Biochemist: The target is a Delphacidae protein containing a ribosomal eL8/eL30/eS12/Gadd45 domain: MKVNRENRRIGKDVANLLHEAMKEKRLTCGLTAAVRQLELDPYKVAFCVLPQLTDGDRANHIHTVLLQAFCYERNIAIIQVENIEGLRYHTRAADCSCVVVLHPWEKGRDMCLEDHLLRRIHDFTSILQAQPIFKLPMK

The starting design is an 83-residue minibinder: DITEALFRLAIRALRRFFRRQGIDAQEFFDLLREALSDSDDEEEYFEAFIEAYRENFGSDFGDIRRAYIYAQVYRVYITSIDA

Predicted starting complex, target first:
Amino acid sequence: MKVNRENRRIGKDVANLLHEAMKEKRLTCGLTAAVRQLELDPYKVAFCVLPQLTDGDRANHIHTVLLQAFCYERNIAIIQVENIEGLRYHTRAADCSCVVVLHPWEKGRDMCLEDHLLRRIHDFTSILQAQPIFKLPMK
Amino acid sequence: DITEALFRLAIRALRRFFRRQGIDAQEFFDLLREALSDSDDEEEYFEAFIEAYRENFGSDFGDIRRAYIYAQVYRVYITSIDA
């Protein structure tokens, strides 16, 4: 499997899913809002998207580590992306320090886009044996 | 404060994980504290966490990513109680 091609394909799928979730009002953006959502009802959360932090952003690094610990224990997937500007572009939110994606409102559909995406990421992560970081397209 | 809220959530998750494994979290934290230097090095805390776990319970932690995350949660915890 070509690693760079699959990374780009997954990045595009994440971007499309963020756009659809934004249209359906299933996004919670910003770290404070994300924490509140996770405290109140973690079972509504399909996954979280986190931007890769630059060196020297120690406060956000600590918050990210703590958030990951909570999500891990609740089986909430975390998708890391390298470009915060891509998050802003696809969510239309000013604060994209953390983006929470809620499950689709409708029940009884076939495997949803969220489940398919997380399965692909899980398989890709297994091949890499490392946490992948995806690039969101800007178009 | 957002940091305190996240910390409480993470520590609760860590204690729950140990309780499910039948592990006394306080005994593990004491072992880990004895094994650590006073370094702020994430890798040193991670290695100390893995070693303390193996020595105390005779098995590998298993999930390397979870081990790394929990080592960092412990590092933050120690910093908060020393303040």
């Amino acid at each position: 499997m070509k690693v760079n091609r699959e990374n780009r394909r997954i990045g595009k799928d994440v971007a499309n899913l963020l756009h659809e979730a934004m249209k359906e009002k299933r996004l919670t953006c910003g770290l404070t809002a994300a924490v509140r959502q996770l405290e109140l009802d973690p079972y509504k959360v399909a996954f979280c998207v986190l931007p890769q932090l630059t060196d020297g952003d120690r406060a956000n690094h600590i918050h990210t580590v703590l958030l990951q610990a909570f999500c891990y224990e609740r089986n909430i997937a975390i998708i890391q992306v390298e470009n915060i500007e891509g998050l802003r572009y696809h969510t239309r939110a000013a604060d994209c320090s953390c983006v929470v994606v809620l499950h689709p409102w409708e029940k009884g559909r076939d495997m949803c886009l969220e489940d398919h995406l997380l399965r692909r990421i899980h398989d890709f992560t297994s091949i890499l044996q490392a946490q992948p970081i995806f690039k969101l397209p800007m178009k | 404060d957002i940091t305190e809220a996240l910390f409480r959530l993470a520590i609760r998750a860590l204690r729950r994980f140990f309780r499910r494994q039948g592990i006394d979290a306080q005994e593990f934290f004491d072992l880990l504290r004895e094994a650590l230097s006073d370094s702020d090095d994430e890798e040193e805390y991670f290695e100390a966490f893995i070693e303390a776990y193996r020595e105390n319970f005779g098995s590998d932690f298993g999930d390397i990513r979870r081990a790394y995350i929990y080592a960092q949660v412990y590092r933050v915890y120690i910093t908060s109680i020393d303040a």

How does it sit?

Structural biologist: Helices 1 and 4 lie against a mostly helical surface. Binder I2, L6, L9 and A10 cover a hydrophobic patch including target V35, L66 and F70. Binder R20 and R66 pair with target E73, while binder R12 and R16 lie near target R74. All structures and binding effects here are computed from models, not measured.

Biochemist: Does L6F+L9Y favour or disfavour binding?

Structural biologist: It disfavours predicted binding. Binder L6 nestles against target V35, H63, L66 and L67, and binder L9 against target E39 and F70. With both made aromatic, no reliable pose emerges, perhaps because the rings are too bulky.

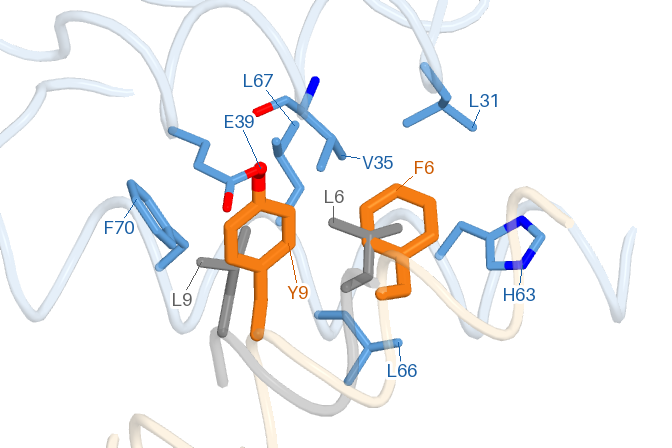
L6F+L9Y near target V35, L66 and F70, with old side chains gray, new ones orange and target residues blue. Each close-up shows one of several predicted models, with close polar atoms joined by dashes; the text counts only contacts that most of the models share.

Biochemist: What verdict would you give L6G?

Structural biologist: Unfavourable; predicted binding goes down, and the pose is uncertain. Glycine removes the side chain covering the hydrophobic patch and may loosen the helix. The start remains the working design.

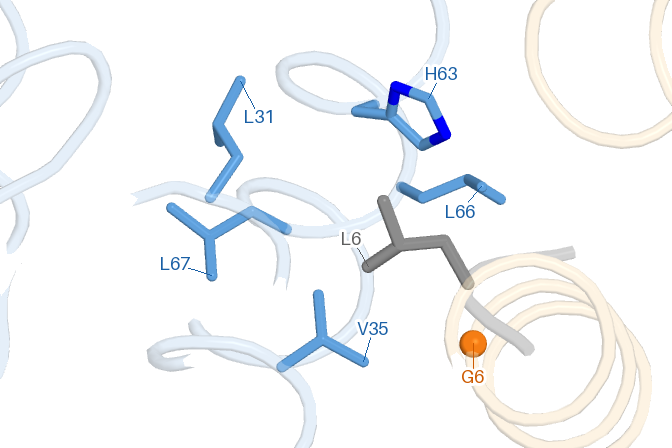
L6G beside target V35, H63, L66 and L67.

Biochemist: Tell me if R16D+R66Q compromises binding.

Structural biologist: It doesn't; it is predicted to strengthen it. Binder D16 turns a like-charge encounter with target R74 into a salt bridge. Binder Q66 stays against target Y72 and trades its salt bridge to target E73 for a hydrogen bond. The charge reversal is a plausible cause, though neither substitution is isolated. Both enter the working design.

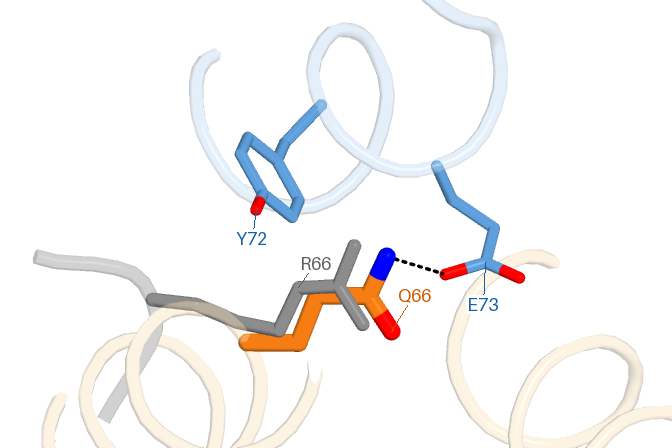
R66Q beside target Y72 and E73.

Biochemist: Is A5M good or bad news?

Structural biologist: Neutral news, by prediction. Methionine rests on target V35, which alanine only grazes, but brings no evident benefit and isn't kept.

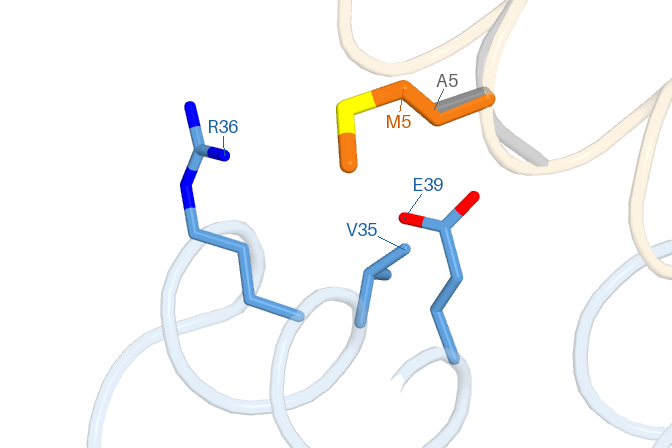
A5M near target V35, R36 and E39.

Biochemist: Does I2V+R8K+R65H+I69T weaken or strengthen binding?

Structural biologist: It weakens modelled binding. Binder V2 no longer reaches target T32, binder K8 drops arginine's salt bridge to target E39, and binder H65 only brushes target Y72. These losses may outweigh binder T69's added contact with target Q68.

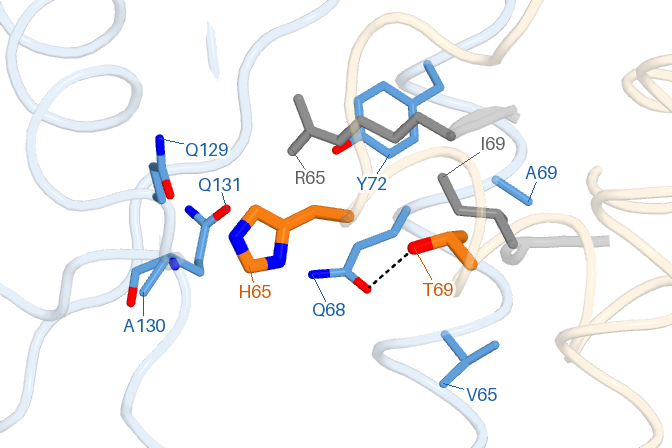
R65H+I69T near target Q68, A69, Y72 and Q131.

Biochemist: How's binding affected by T3V+L6I+L9A+Q72E?

Structural biologist: Very negatively in the prediction, with no dependable pose. Valine cannot make binder T3's hydrogen bond to target H63, and two interface leucines are reshaped or shortened, but blame can't be apportioned.

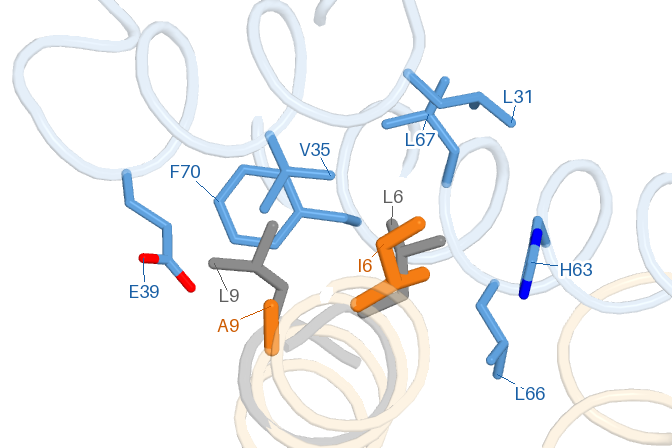
L6I+L9A near target V35, E39, L66 and F70.

Biochemist: Does V76I favour or disfavour binding?

Structural biologist: It strongly favours predicted binding and joins the working design. Isoleucine touches target I62 and V65, just as valine does. Its extra carbon may fill that hydrophobic spot better. Elsewhere, binder A10 and I69 regain contact with target L66 and Q68, respectively.

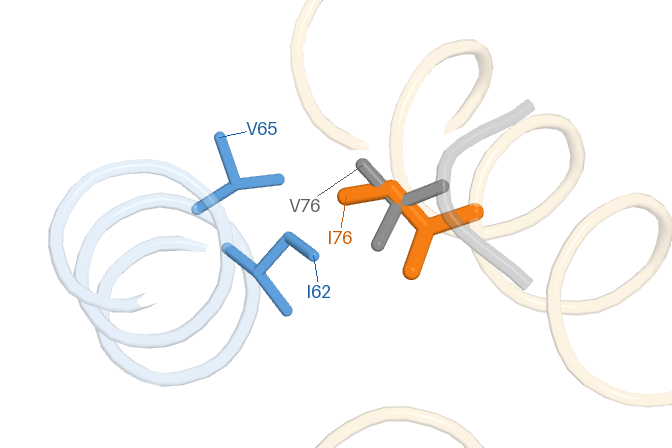
V76I beside target I62 and V65.

Biochemist: Your verdict on Q72E alone?

Structural biologist: Unfavourable; expected binding falls. Glutamate settles against target V65 and hydrogen-bonds to target H61, while binder I69 leaves target Y72. The contacts don't readily explain the decline.

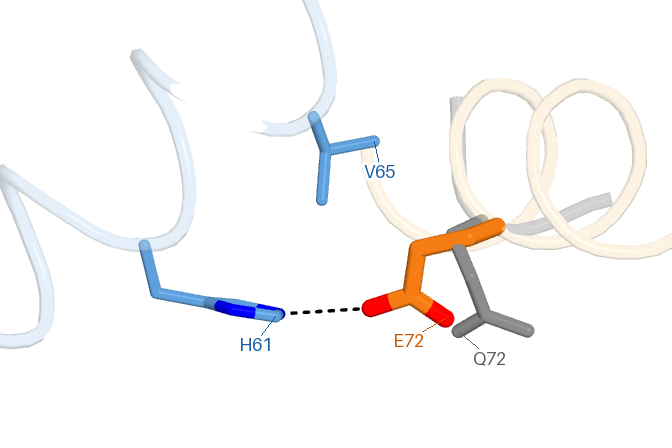
Q72E beside target H61 and V65.

Biochemist: Does L6N+L9A+R12K+R65W compromise binding?

Structural biologist: Yes, predicted binding is severely compromised, and the binder can't be placed with confidence. Swapping the leucines for polar asparagine and small alanine probably strips cover from the hydrophobic patch, though the other substitutions may contribute.

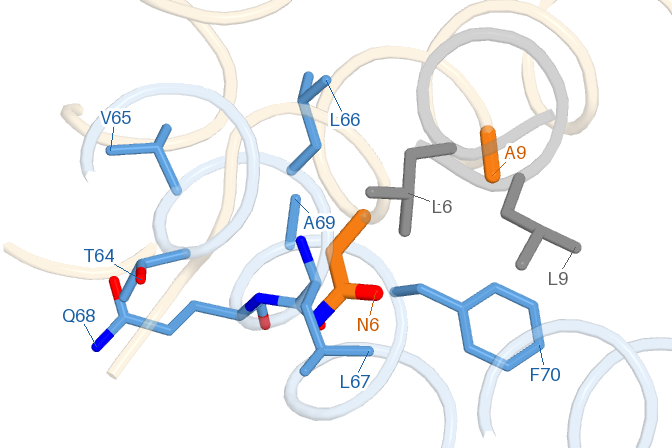
L6N+L9A laid onto the earlier design's pose, near target L66, L67 and F70.

Biochemist: What's the news on A5P+F7E+R12H+Y70W?

Structural biologist: Modelled binding suffers badly. Binder W70 reaches target A69 and E73, but binder E7 only skims target L66, where phenylalanine packs, and binder V73 loses that leucine too. Proline may also disturb helix 1. No single cause is isolated.

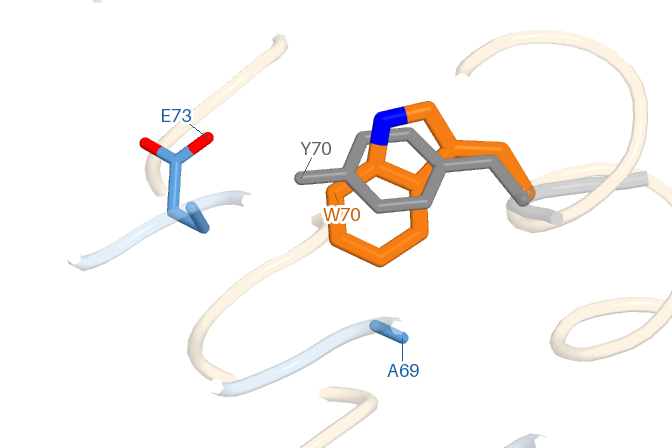
Y70W beside target A69 and E73.

Biochemist: Does A10T+D16Q+Q72R+I76N weaken or strengthen binding?

Structural biologist: It greatly weakens predicted binding, leaving no trustworthy pose. Possible costs include losing the charge that pairs with target R74 and presenting polar groups to target I62, V65 and L66.

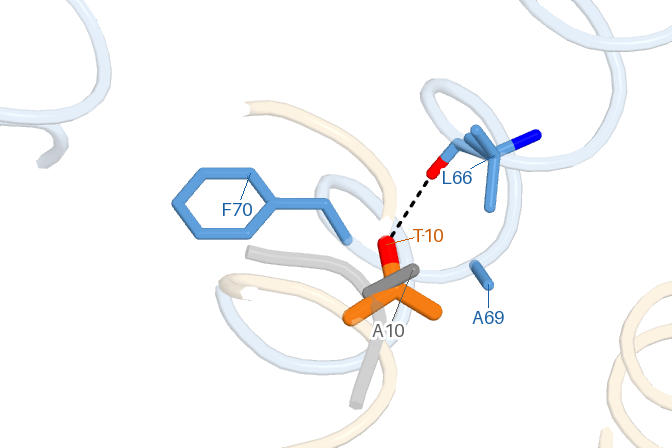
A10T near target L66, A69 and F70.

Biochemist: How's binding affected by A5R+F7L+Q72E+Y74S?

Structural biologist: Positively, the models say, so all four enter the working design. Binder R5 lies on target V35 and forms a salt bridge with target E39, both of which alanine hardly reaches. Binder L7 retains target L66, binder E72 meets target V65, and binder position 74 still has no lasting contact. Since Q72E alone hurts, the gain presumably involves the others, with the salt bridge an unproven candidate.

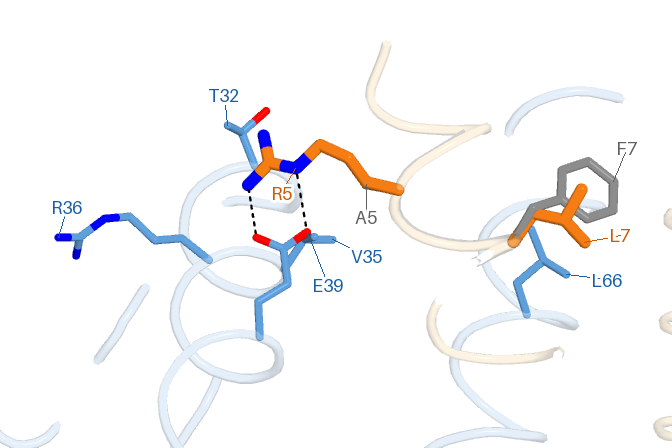
A5R+F7L near target V35, E39 and L66.

Biochemist: Does L6E+A10Q favour or disfavour binding?

Structural biologist: It heavily disfavours computed binding, and no convincing pose appears. Both original side chains touch target L66, where burying a charge and an amide is probably costly.

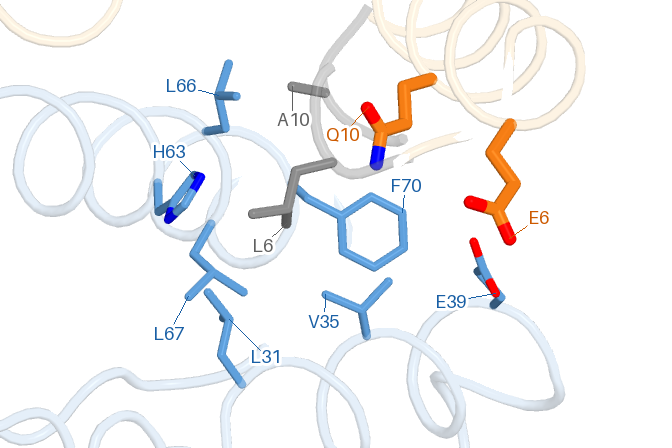
L6E+A10Q laid onto the earlier design's pose, near target V35, L66 and F70.

Biochemist: What verdict does A10V get?

Structural biologist: Very unfavourable; predicted binding drops sharply. Valine keeps target L66 and adds target F70, but binder L6 loses target L31, and binder R20 loses its salt bridge to target E73 and approaches target R74. I infer that the extra bulk nudges helix 1 out of place.

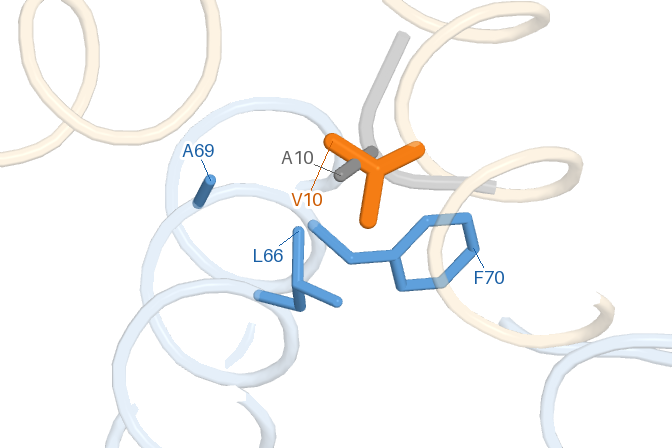
A10V beside target L66, A69 and F70.

Biochemist: Tell me if L9M+A10L+A13Q+D63E compromises binding.

Structural biologist: Yes, severely in the prediction, with the pose unresolved. Binder A10 sits against target L66, and binder A13 against target F70 and E73. Enlarging them may crowd the interface, though the other substitutions can't be cleared.

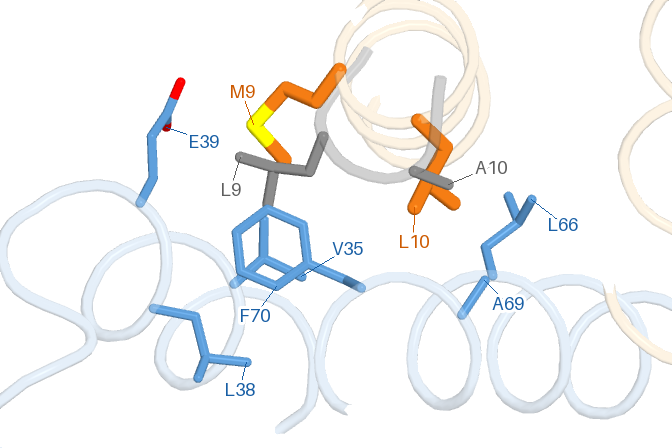
L9M+A10L near target L38, E39, L66 and F70.

Biochemist: Is F17N+Y70I good or bad news?

Structural biologist: Bad news; modelled binding suffers. Binder N17 adds a hydrogen bond to target E73, but binder I70 gives up tyrosine's hydrogen bond there and its packing against target A69 and E73. That loss may dominate.

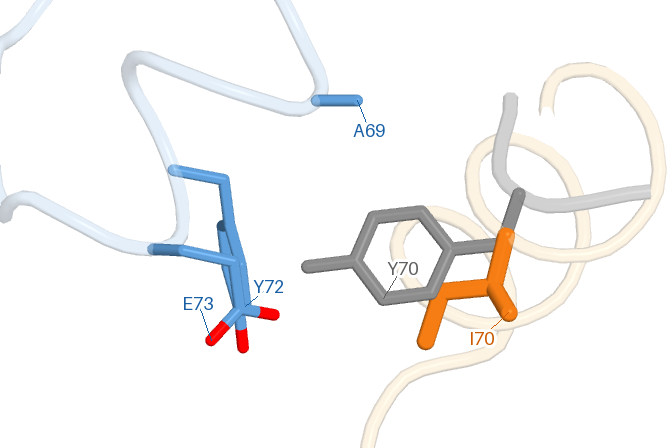
Y70I near target A69, Y72 and E73.

Biochemist: Does A25P+I69V weaken or strengthen binding?

Structural biologist: Neither; predicted binding is about steady, and the working design stands. Binder position 25, in helix 2, has no stable target contact either way. Binder V69 keeps target Q68 and A69 and adds target Y72, while binder D63 and Y70 lose hydrogen bonds, so the effects may cancel.

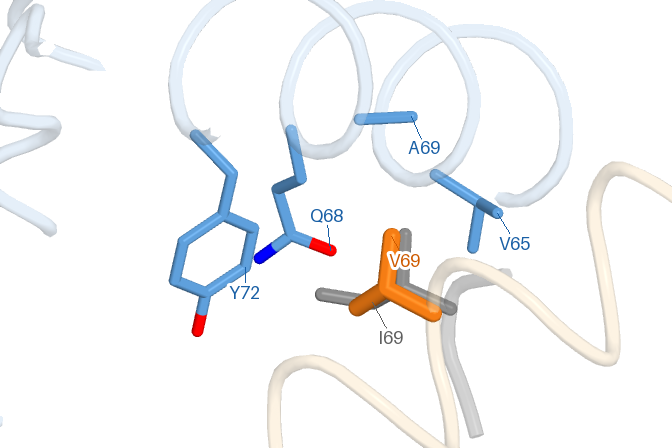
I69V beside target Q68, A69 and Y72.

Biochemist: How's binding affected by R54S+I69V?

Structural biologist: It isn't, really, in the models. Binder position 54, in helix 3, doesn't engage the target before or after, and the same exchange of hydrogen bonds for packing accompanies the valine. Neither substitution is kept.

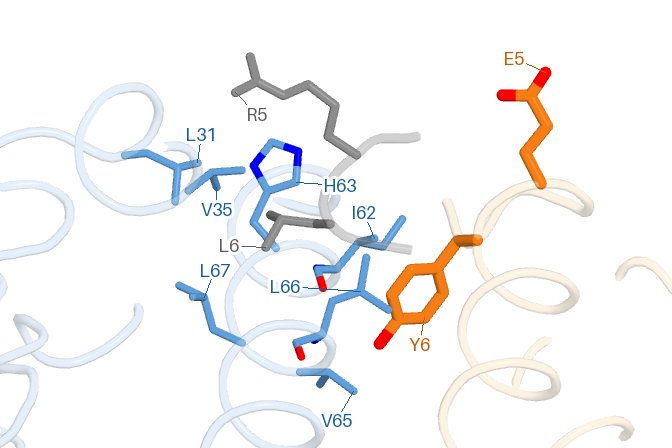
I69V near target V65, Q68, A69 and Y72.

Biochemist: And how does R5E+L6Y+A13V+Y70K affect binding?

Structural biologist: Very negatively by prediction, with no credible pose. Binder E5 would face the like charge of target E39, tyrosine may overfill binder L6's site, and lysine removes the ring lying on target A69. Any could contribute.

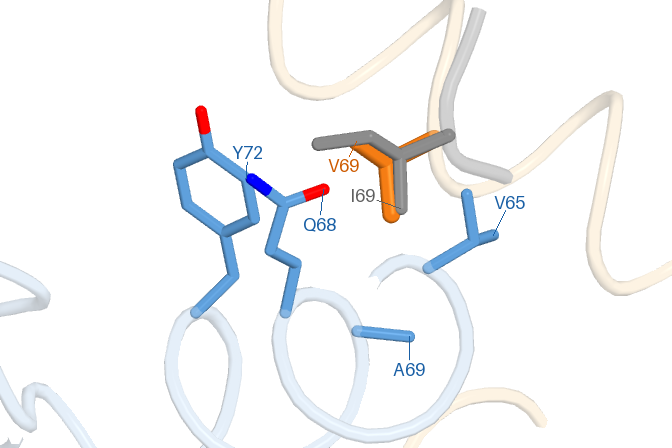
R5E+L6Y laid onto the earlier design's pose, near target V35, H63 and L66.

Biochemist: Which design is best overall?

Structural biologist: The one carrying A5R+F7L+R16D+R66Q+Q72E+Y74S+V76I. It has a confidently modelled interface and is predicted to bind far better than the start.

Its sequence is: DITERLLRLAIRALRDFFRRQGIDAQEFFDLLREALSDSDDEEEYFEAFIEAYRENFGSDFGDIRQAYIYAEVSRIYITSIDA

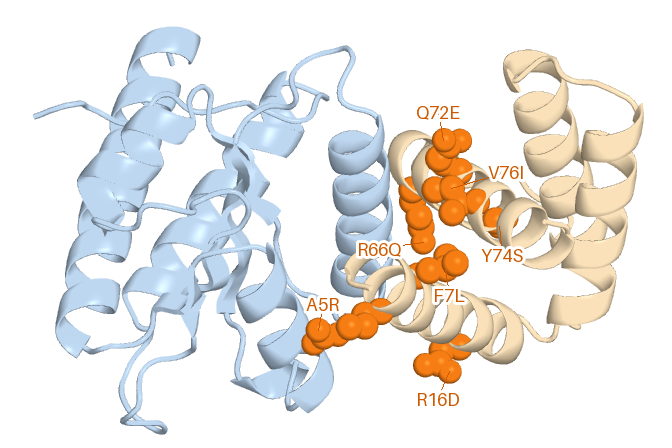
The final complex, with the target pale blue, the binder pale orange and side chains that differ from the start as orange spheres.

Biochemist: So what does this target want from a binder?

Structural biologist: The predictions favour a closely fitted hydrophobic centre, with binder L6 and L9 over target V35, L66 and F70, and a small alanine at binder position 10. Helix 4 does better with isoleucine than valine at 76, near target I62, and seems to benefit from tyrosine at 70. Around that centre, they appear to favour complementary charges: binder R5 with target E39, binder D16 with target R74, and binder R20 with target E73, although none is examined alone.

They argue against replacing binder L6 or enlarging binder A10, since every design doing either fares worse, and against polar side chains facing the hydrophobic patch. Added contacts alone are a poor guide, as A5M, Q72E and A10V each gain some without improving predicted binding.